# Mutating a minibinder against a BPSL0067 family protein

The starting design is a 71-residue minibinder with three helices, and it has no well-defined position on its target, a BPSL0067 family protein. All structures and binding outcomes here come from computer prediction rather than measurement.

Target: MPYLMNVEEASVYGKRKFVNTKGHTECVEFVRQVTAAPQTSLWIRGRLVKSIKPGELARGTAIATFDDHAKYPTDSSGRHAAIYLSHDSRGIVVLDQWNSQGEVLQRVIRFHRPPGTKRSNDGDSFYVIE

Starting binder: SFAEVRAFLLENFGGYGPLFAEWFRRQLPEVRAAARRAARARGLRNYSLLDYFEDNRDEFNRRFRREYGLQ

Predicted complex (target, then binder):
């Protein structure tokens, strides 16, 4: 079953930070605090976001990158978790948080990135978290 | 191109977009050289400035924020 954001979008836009107990604003921390998603070791790789017809994936669904073993990656090829808003031929519009970003912001994660692009910046690498 | 990066920054960084774009513009000679080096190292023929920005988004954001005391 997908995990849905259980807080109002207006409450997370722009100026809100989701910190772990060490004061870090990591991408997984945001997703876990605004959904019922468990720790990353329990995540199951769901449908590829790119393969879902726009409008058929619920706004607020938790999404993430997964490696070739269907696990949240630990290798050097990048990893990310975010809240899905929409997608079209350009890419996926998400709400996400990064340590360097310091707050939740909206961005587009583009499709069709050059070979070797890290998963975190490649819309083709994102799946629904189940 | 810088125009693509500017459009991206204006859409994706809230109220800091214009300032970030102007900061990035001032970096362009260095960044273009670095992007060409990265493309060569990876064997890429169609590696845009926007691609390079996005691949290094975290580092550019850290540098921008440090320069303007935003953290």
């Amino acid at each position: 079953m997908p995990y849905l954001m259980n807080v109002e979008e207006a409450s997370v836009y722009g100026k809100r930070k989701f910190v772990n107990t060490k004061g870090h604003t990591e991408c997984v921390e945001f997703v876990r605090q605004v959904t019922a998603a468990p720790q990353t070791s329990l995540w199951i790789r769901g449908r590829l976001v790119k393969s879902i017809k726009p409008g058929e994936l619920a706004r607020g669904t938790a999404i993430a990158t997964f490696d070739d073993h269907a696990k949240y990656p630990t290798d050097s090829s990048g990893r990310h978790a975010a809240i899905y808003l929409s997608h079209d031929s350009r890419g996926i519009v998400v709400l996400d948080q990064w340590n360097s970003q310091g707050e939740v912001l909206q961005r587009v994660i583009r499709f069709h990135r050059p070979p070797g692009t890290k998963r975190s910046n490649d819309g083709d690498s994102f799946y629904v978290i189940e | 191109s810088f125009a693509e990066v500017r459009a991206f920054l204006l859409e994706n960084f809230g109220g800091y977009g214009p300032l970030f774009a102007e900061w990035f513009r001032r970096q362009l000679p260095e960044v273009r050289a670095a992007a060409r080096r990265a493309a060569r190292a990876r064997g890429l023929r169609n590696y845009s400035l926007l691609d390079y920005f996005e691949d290094n988004r975290d580092e550019f954001n850290r540098r921008f924020r440090r320069e303007y005391g935003l953290q």

Each candidate mutates the incumbent, the best design so far. Mutated residues belong to the binder, and the partners they contact belong to the target.

## Candidate 1

What follows from Val5 to Leu in helix 1, Gly15 to Ala in a loop and Tyr16 to Arg in helix 2, none of which has a known partner?

Prediction: The rank is about the same, and the start remains the incumbent. Two slightly larger nonpolar residues and a new positive charge still leave the binder's placement uncertain.

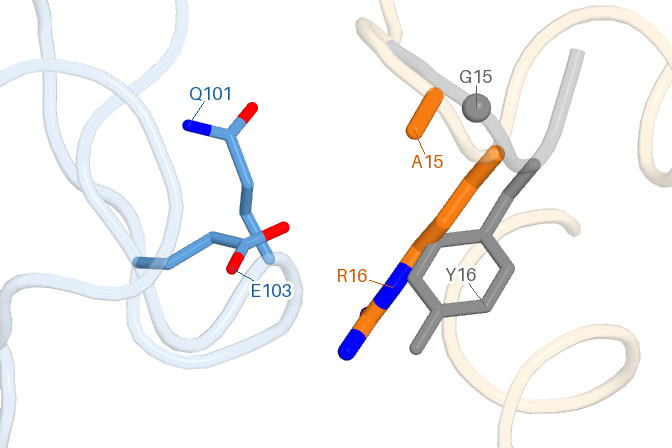
Tyr16 to Arg and Gly15 to Ala with target Gln101 and Glu103; in close-ups, old side chains are gray, new ones orange and target residues blue. Each close-up shows one of several predicted models, with close polar atoms joined by dashes; the discussion ignores those that don't recur across predictions.

## Candidate 2

With no contacts yet established, how do Phe13 to Ile and Leu44 to Val in loops, plus Asp58 to Leu in helix 3, fare?

Prediction: The candidate ranks lower. It shrinks two hydrophobic side chains and removes a charge, but no reliable pose exists to explain the loss.

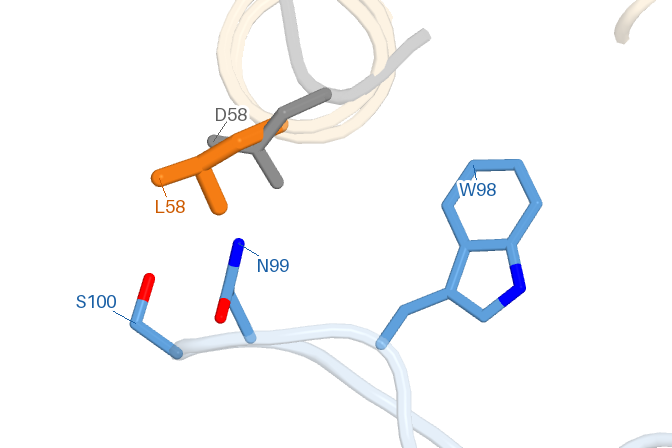
Asp58 to Leu with target Trp98, Asn99 and Ser100.

## Candidate 3

What happens to the still unplaced binder with Asn12 to Trp in a loop, and Leu50 to Tyr and Arg57 to Gln in helix 3?

Prediction: It is inferior by the score, and the start stays. The added aromatic rings bring no defined interface, so the cause is unclear.

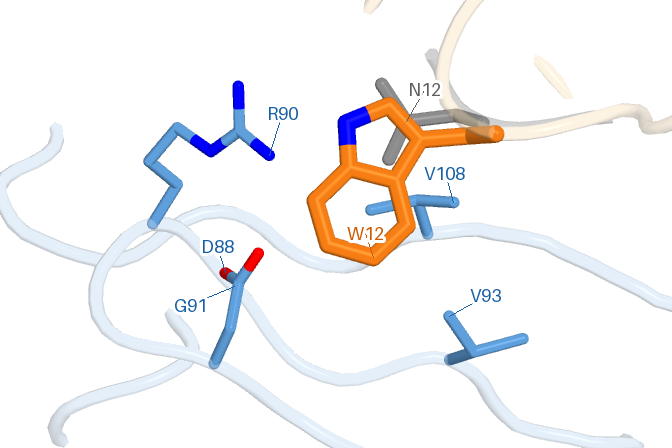
Asn12 to Trp with target Arg90, Val93 and Val108, the old binder overlaid on the new pose.

## Candidate 4

Consider Tyr16 to Arg and Trp23 to Phe in helix 2, with Arg57 to Ile in helix 3, all without known contacts. Where does this rank?

Prediction: It ranks higher and becomes the incumbent, now with a defined pose. Arg16 forms a salt bridge with target Glu103, Ile57 rests against Trp98, and Phe23 has no lasting partner. Isoleucine plausibly suits an aromatic neighbor on this arginine-rich surface. Arg16 was not enough in candidate 1, and no single mutation can be credited.

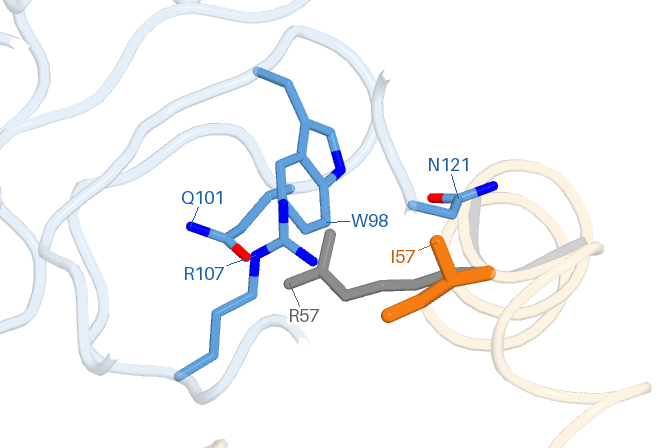
Arg57 to Ile with target Trp98, Gln101, Arg107 and Asn121.

## Candidate 5

Arg42 in helix 2 hydrogen-bonds to the target's Pro115 backbone, and loop residue Leu44 lies against Pro114 and Pro115. Glu54 in helix 3 touches Arg113, pairs with Arg110 and makes a backbone hydrogen bond to Asn121. What of Arg42 to Gln, Leu44 to Arg and Glu54 to Gln?

Prediction: Predicted affinity decreases sharply, and the pose becomes uncertain. Glutamine cannot keep Glu54's salt bridge, and arginine may be a poor substitute for leucine against proline rings.

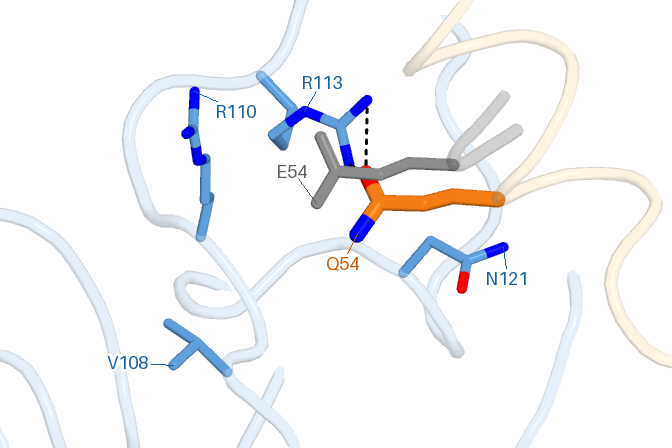
Glu54 to Gln with target Val108, Arg110, Arg113 and Asn121.

## Candidate 6

Glu11 in helix 1 pairs with target Arg90, loop residue Phe13 touches Leu105, and Leu50 in helix 3 meets Arg110. What do Glu11 to Ile, Phe13 to Asp and Leu50 to Tyr do?

Prediction: The candidate ranks far lower, without a dependable pose. Removing an acid beside an arginine and adding one beside a leucine probably mismatches both sites.

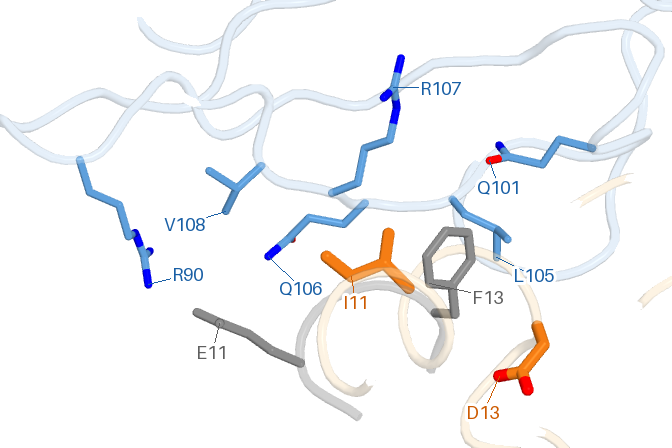
Phe13 to Asp and Glu11 to Ile, overlaid on the earlier pose, with target Arg90, Leu105 and Arg107.

## Candidate 7

Arg16 pairs with target Glu103, Glu54 pairs with Arg110, and Ile57 touches Trp98. How do Arg16 to His, Glu54 to Asp and Ile57 to Arg compare?

Prediction: This combination is inferior by the score, and its placement is unresolved. Histidine is mostly neutral and aspartate is shorter than glutamate, so both salt bridges may suffer. Arg57 also returns a positive charge to a basic neighborhood.

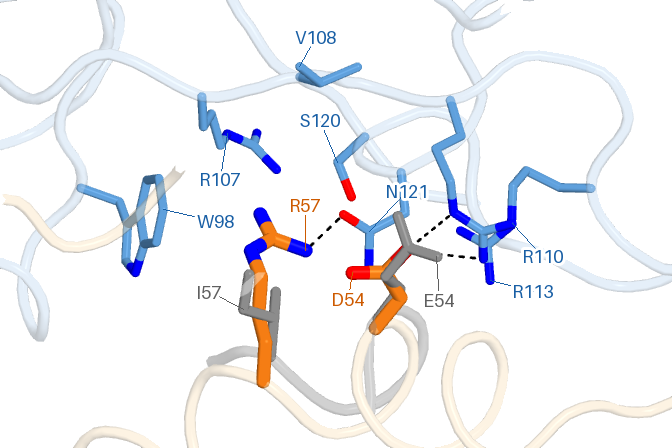
Glu54 to Asp and Ile57 to Arg with target Trp98, Arg107, Arg110 and Arg113.

## Candidate 8

Along helix 3, Glu54 meets target Arg110 and Arg113, Asp58 hydrogen-bonds to Trp98 and Ser100, and Asn61 bonds to the Ser100 backbone. What results from Glu54 to Trp, Asp58 to Glu and Asn61 to Asp?

Prediction: A large decrease in predicted affinity comes with loss of the pose. Tryptophan replaces charge with bulk, Glu58 may overreach, and Asp61 lacks the amide that can donate a hydrogen bond.

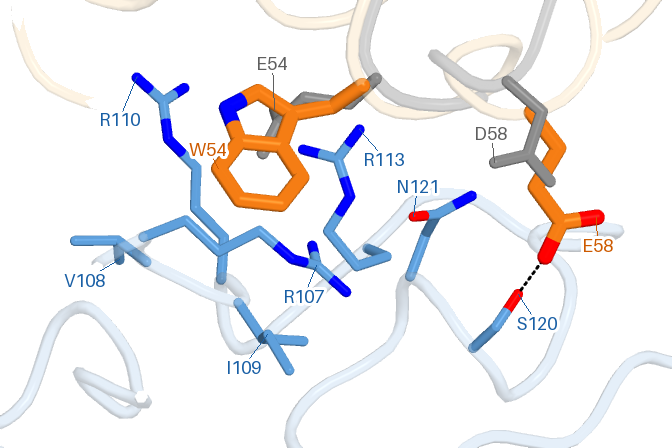
Glu54 to Trp and Asp58 to Glu with target Arg107, Arg110 and Arg113.

## Candidate 9

Arg42 bonds to the target's Pro115 backbone, Arg62 in helix 3 touches Ser100, and the backbone of terminal Gln71 bonds to Lys17. What about Arg42 to Glu, Arg62 to Gln and Gln71 to Glu?

Prediction: The rank is much lower, with no settled arrangement. A proline backbone can only accept hydrogen bonds and glutamate offers no side-chain donor, which may contribute.

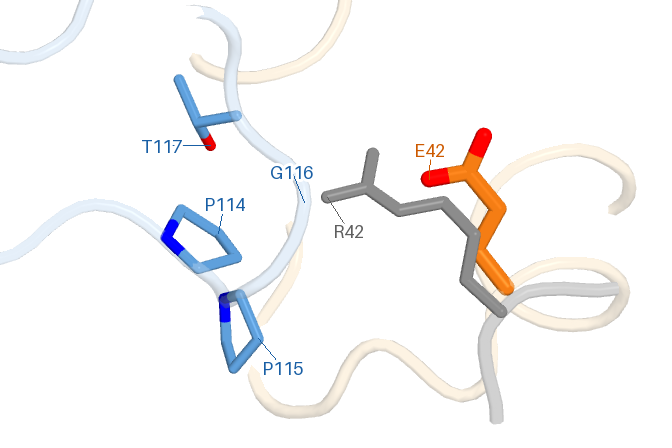
Arg42 to Glu with target Pro114, Pro115, Gly116 and Thr117.

## Candidate 10

What is the effect of Arg42 to Met, Glu54 to Gln and Arg62 to Ala, at positions contacting target Pro115, Arg110 and Ser100 respectively?

Prediction: The candidate is far inferior by the score and cannot be placed reliably. As in candidate 5, it gives up both Arg42 and the charge at 54, so their likely contributions remain entangled.

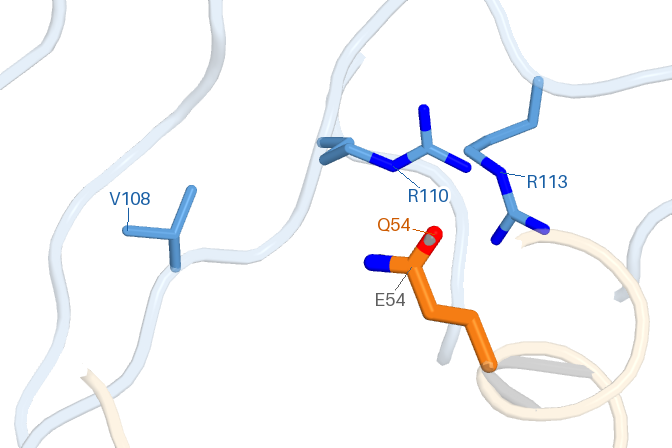
Glu54 to Gln, overlaid on the earlier pose, with target Val108, Arg110 and Arg113.

## Candidate 11

Glu11 pairs with target Arg90, while Leu50 and Glu54 both meet Arg110. How do the shorter side chains of Glu11 to Asp, Leu50 to Ala and Glu54 to Asp perform?

Prediction: Predicted affinity decreases steeply, and the pose dissolves. Every charge is preserved, suggesting that reach or nonpolar packing matters too.

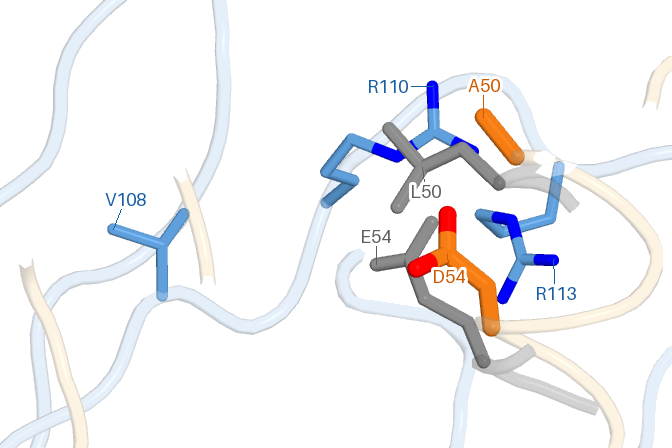
Glu54 to Asp and Leu50 to Ala, overlaid on the earlier pose, with target Val108, Arg110 and Arg113.

## Candidate 12

Arg16 pairs with target Glu103, Leu44 covers Pro114 and Pro115, and Gln71 bonds through its backbone to Lys17. Where do Arg16 to Gln, Leu44 to Phe and Gln71 to Tyr lead?

Prediction: They rank far lower, leaving the binding position in doubt. Glutamine forfeits the ion pair, and a rigid ring may fit the prolines less well than leucine.

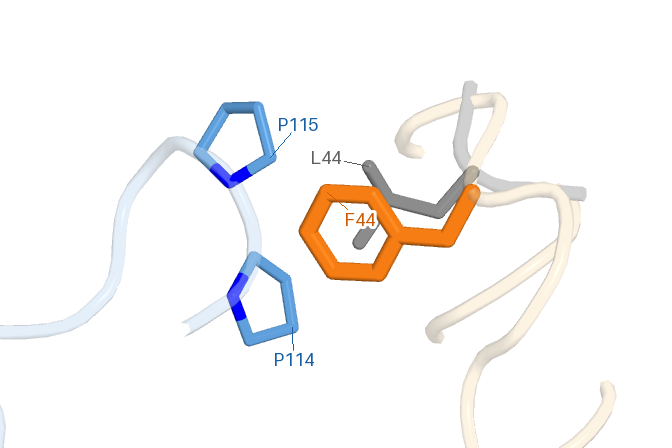
Leu44 to Phe with target Pro114 and Pro115.

## Candidate 13

Arg6 in helix 1 and loop residue Gly69 have no persistent partners, while Asn61 touches and hydrogen-bonds to target Ser100. What follows from Arg6 to Lys, Asn61 to Met and Gly69 to Arg?

Prediction: Predicted affinity increases greatly, making this the incumbent. Met61 lies across Trp98, Ser100 and Gln101, and the binder's Arg65 gains a salt bridge with Glu103. Lys6 and Arg69 make no lasting contact, yet could act indirectly, so the new contacts need not be the cause.

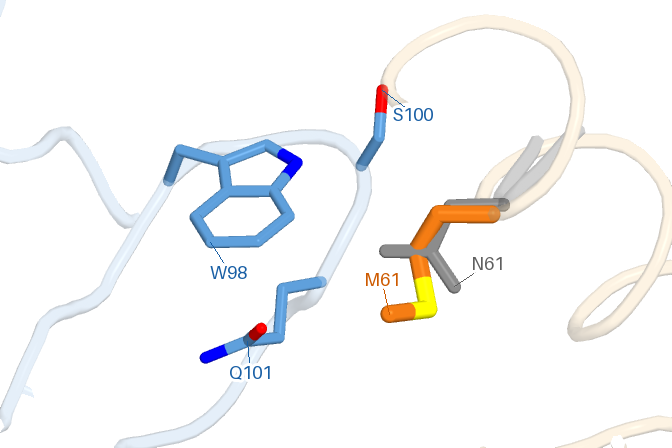
Asn61 to Met with target Trp98, Ser100 and Gln101.

## Candidate 14

Phe8 in helix 1 grazes target Val108, and Gln71 bonds to Lys17. Asp51 in helix 3 pairs with Arg110 and Arg113, makes a backbone hydrogen bond to Arg113 and touches Pro114. What of Phe8 to Val, Asp51 to Thr and Gln71 to Glu?

Prediction: The candidate ranks much lower and has no clear pose. Neutral threonine cannot sustain either salt bridge, a plausible source of the loss.

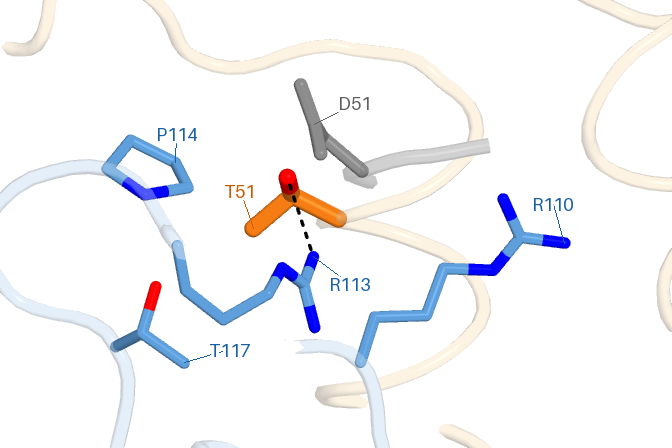
Asp51 to Thr with target Arg110, Arg113 and Pro114.

## Candidate 15

Leu44 meets the target's two prolines, Glu54 now pairs with both Arg110 and Arg113, and Asp58 bonds to Trp98 and Ser100. How do Leu44 to Phe, Glu54 to Lys and Asp58 to Glu fare?

Prediction: They are greatly inferior by the score, with uncertain placement. Lysine probably turns attraction to the arginines into repulsion, though both other mutations also appear in earlier losses.

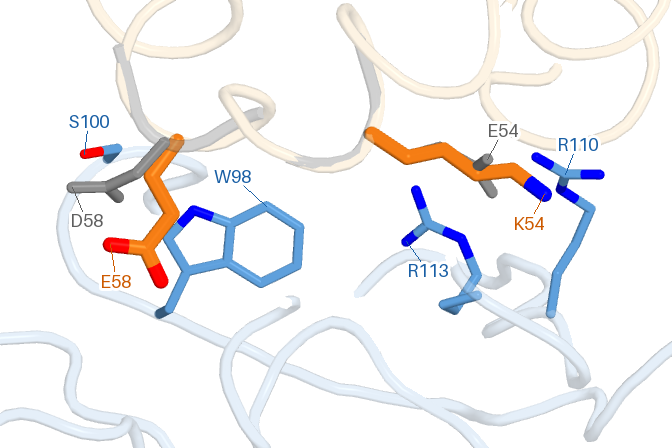
Glu54 to Lys and Asp58 to Glu, overlaid on the earlier pose, with target Trp98, Ser100, Arg110 and Arg113.

## Candidate 16

Phe13 lies against target Leu105 and Arg107, with a backbone-to-backbone hydrogen bond to Gln106. Arg42 bonds to Pro115, and Asp51 pairs with Arg110 and Arg113. What do Phe13 to Gln, Arg42 to Glu and Asp51 to Met do?

Prediction: Predicted affinity decreases markedly, and no firm pose remains. Losing an aromatic surface, a hydrogen-bond donor and an acid likely weakens several anchors together.

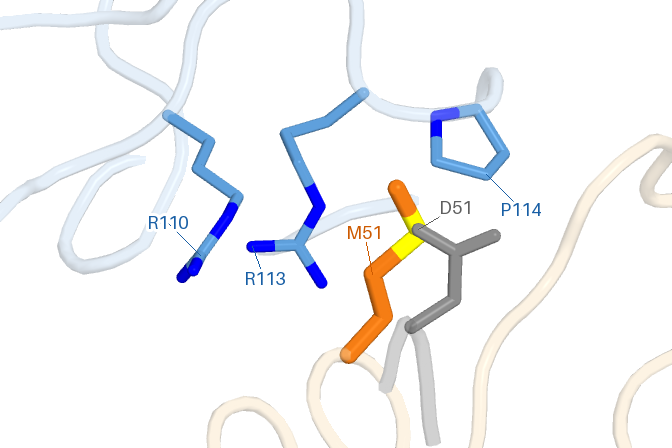
Asp51 to Met with target Arg110, Arg113 and Pro114.

## Candidate 17

Phe13 covers target Leu105 and Arg107, and Asp51 pairs with two arginines. Asp55, one helical turn along, pairs with Arg113 and bonds to Thr117. What happens with Phe13 to Leu, Asp51 to Gln and Asp55 to Ser?

Prediction: The rank is far lower, and the interface is undefined. Glutamine and serine remain polar but lack the charge that the arginines appear to favor. Leucine's smaller surface may contribute too.

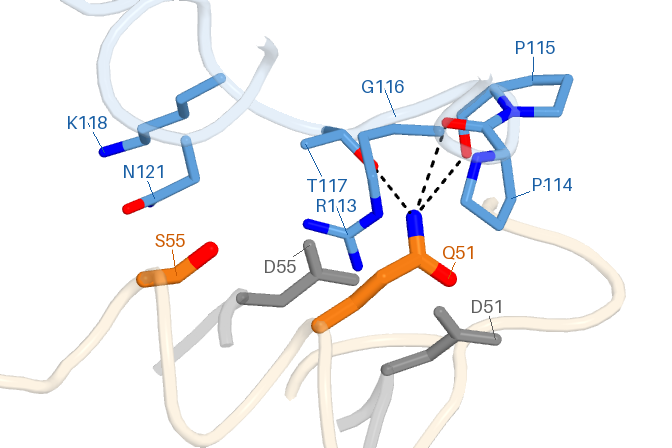
Asp51 to Gln and Asp55 to Ser with target Arg113, Pro114 and Thr117.

## Candidate 18

Ile57 now only brushes target Arg107 and Asn121, Asp58 bonds to Trp98 and Ser100, and Met61 touches Trp98, Ser100 and Gln101. How do Ile57 to Val, Asp58 to Tyr and Met61 to Tyr compare?

Prediction: The candidate ranks lower, though it keeps a pose. Val57 skims Trp98, Arg107 and Asn121. Tyr58 touches Trp98 and makes a backbone bond to Ser100, while Tyr61 meets Trp98, Gln101 and Leu105. The binder's Arg62 and Arg65 gain contacts with Ser100, and Arg65 loses its salt bridge to Glu103. Aromatic packing may not repay the loss of Asp58's side-chain hydrogen bonding.

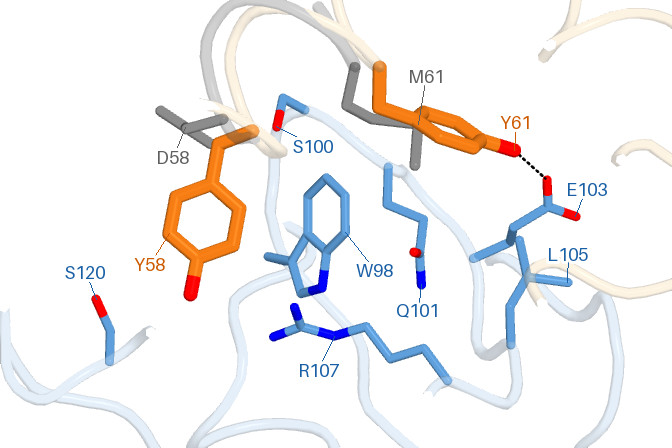
Met61 to Tyr and Asp58 to Tyr with target Trp98, Ser100, Gln101 and Leu105.

## Candidate 19

Val5 and Gly15 have no regular partners, while Met61 spans target Trp98, Ser100 and Gln101. What results from Val5 to Leu, Gly15 to Ala and Met61 to Asn?

Prediction: This candidate is superior by the score and becomes the incumbent. Asn61 touches and hydrogen-bonds to Ser100. Among other binder residues, Phe8 gains contact with Arg110, Asp58 packs against Ser100 and Arg16 bonds to the Gln101 backbone, while Arg65 releases Gln101 and Glu103.

Neither Met61 nor the Arg65 salt bridge, then, seems essential. Leu5 and Ala15 make no steady contact and might stabilize the fold, although they brought no gain alongside Arg16 in candidate 1.

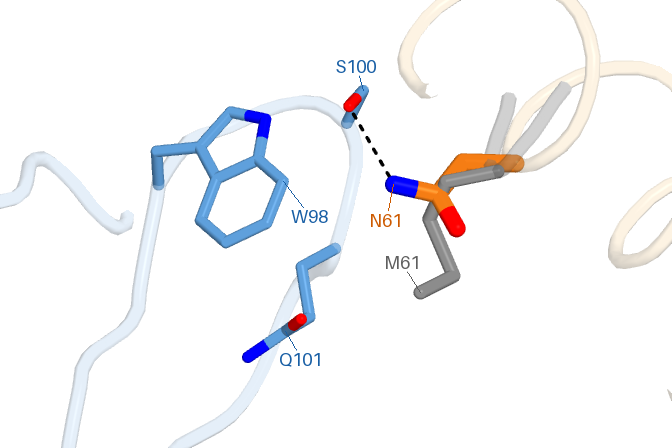
Met61 to Asn with target Trp98, Ser100 and Gln101.

## The best design

Candidate 19 is best overall, ranking far higher than the start with a confidently predicted interface. It carries Leu5, Lys6, Ala15, Arg16, Phe23, Ile57 and Arg69. Only Arg16 and Ile57 among these steadily touch the target, so contacts leave much of the gain unexplained.

Final binder: SFAELKAFLLENFGARGPLFAEFFRRQLPEVRAAARRAARARGLRNYSLLDYFEDNIDEFNRRFRREYRLQ

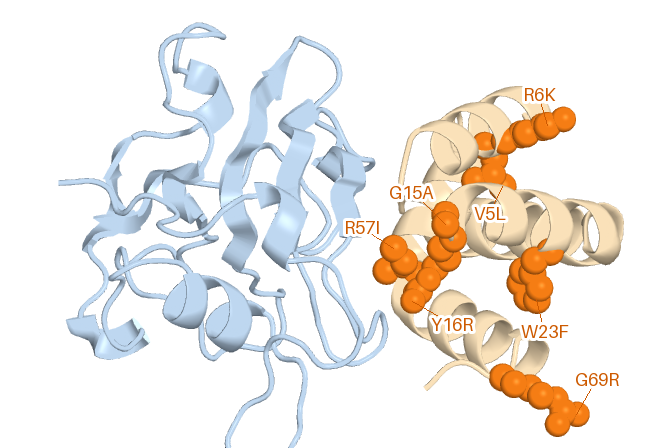
The final complex, with the target pale blue, the binder pale orange and side chains differing from the start as orange spheres.

## What this target wants

The predictions favor an acidic face on helix 3, with Asp51 and Glu54 engaging target Arg110 and Arg113, and Asp55 joining at Arg113. Further along, Asp58, Asn61 and Arg65 supply hydrogen bonds around target Trp98, Asn99 and Ser100, although position 61 also accommodates methionine. Elsewhere, Glu11 and Arg16 offer opposite charges to target Arg90 and Glu103, while Asn12 and Arg42 bond to the target's backbone.

The favored packing places Phe13 on target Leu105 and Arg107, Phe8 and Leu50 on Arg110, Leu44 and Tyr47 on the prolines, and Ile57 on Trp98.

The predictions argue against neutralizing the acids, shortening or reversing the charge of Glu54, replacing Phe13 or Arg42, and adding bulk at 44 or 58. Because mutations always come in groups, these preferences are inferences rather than isolated effects.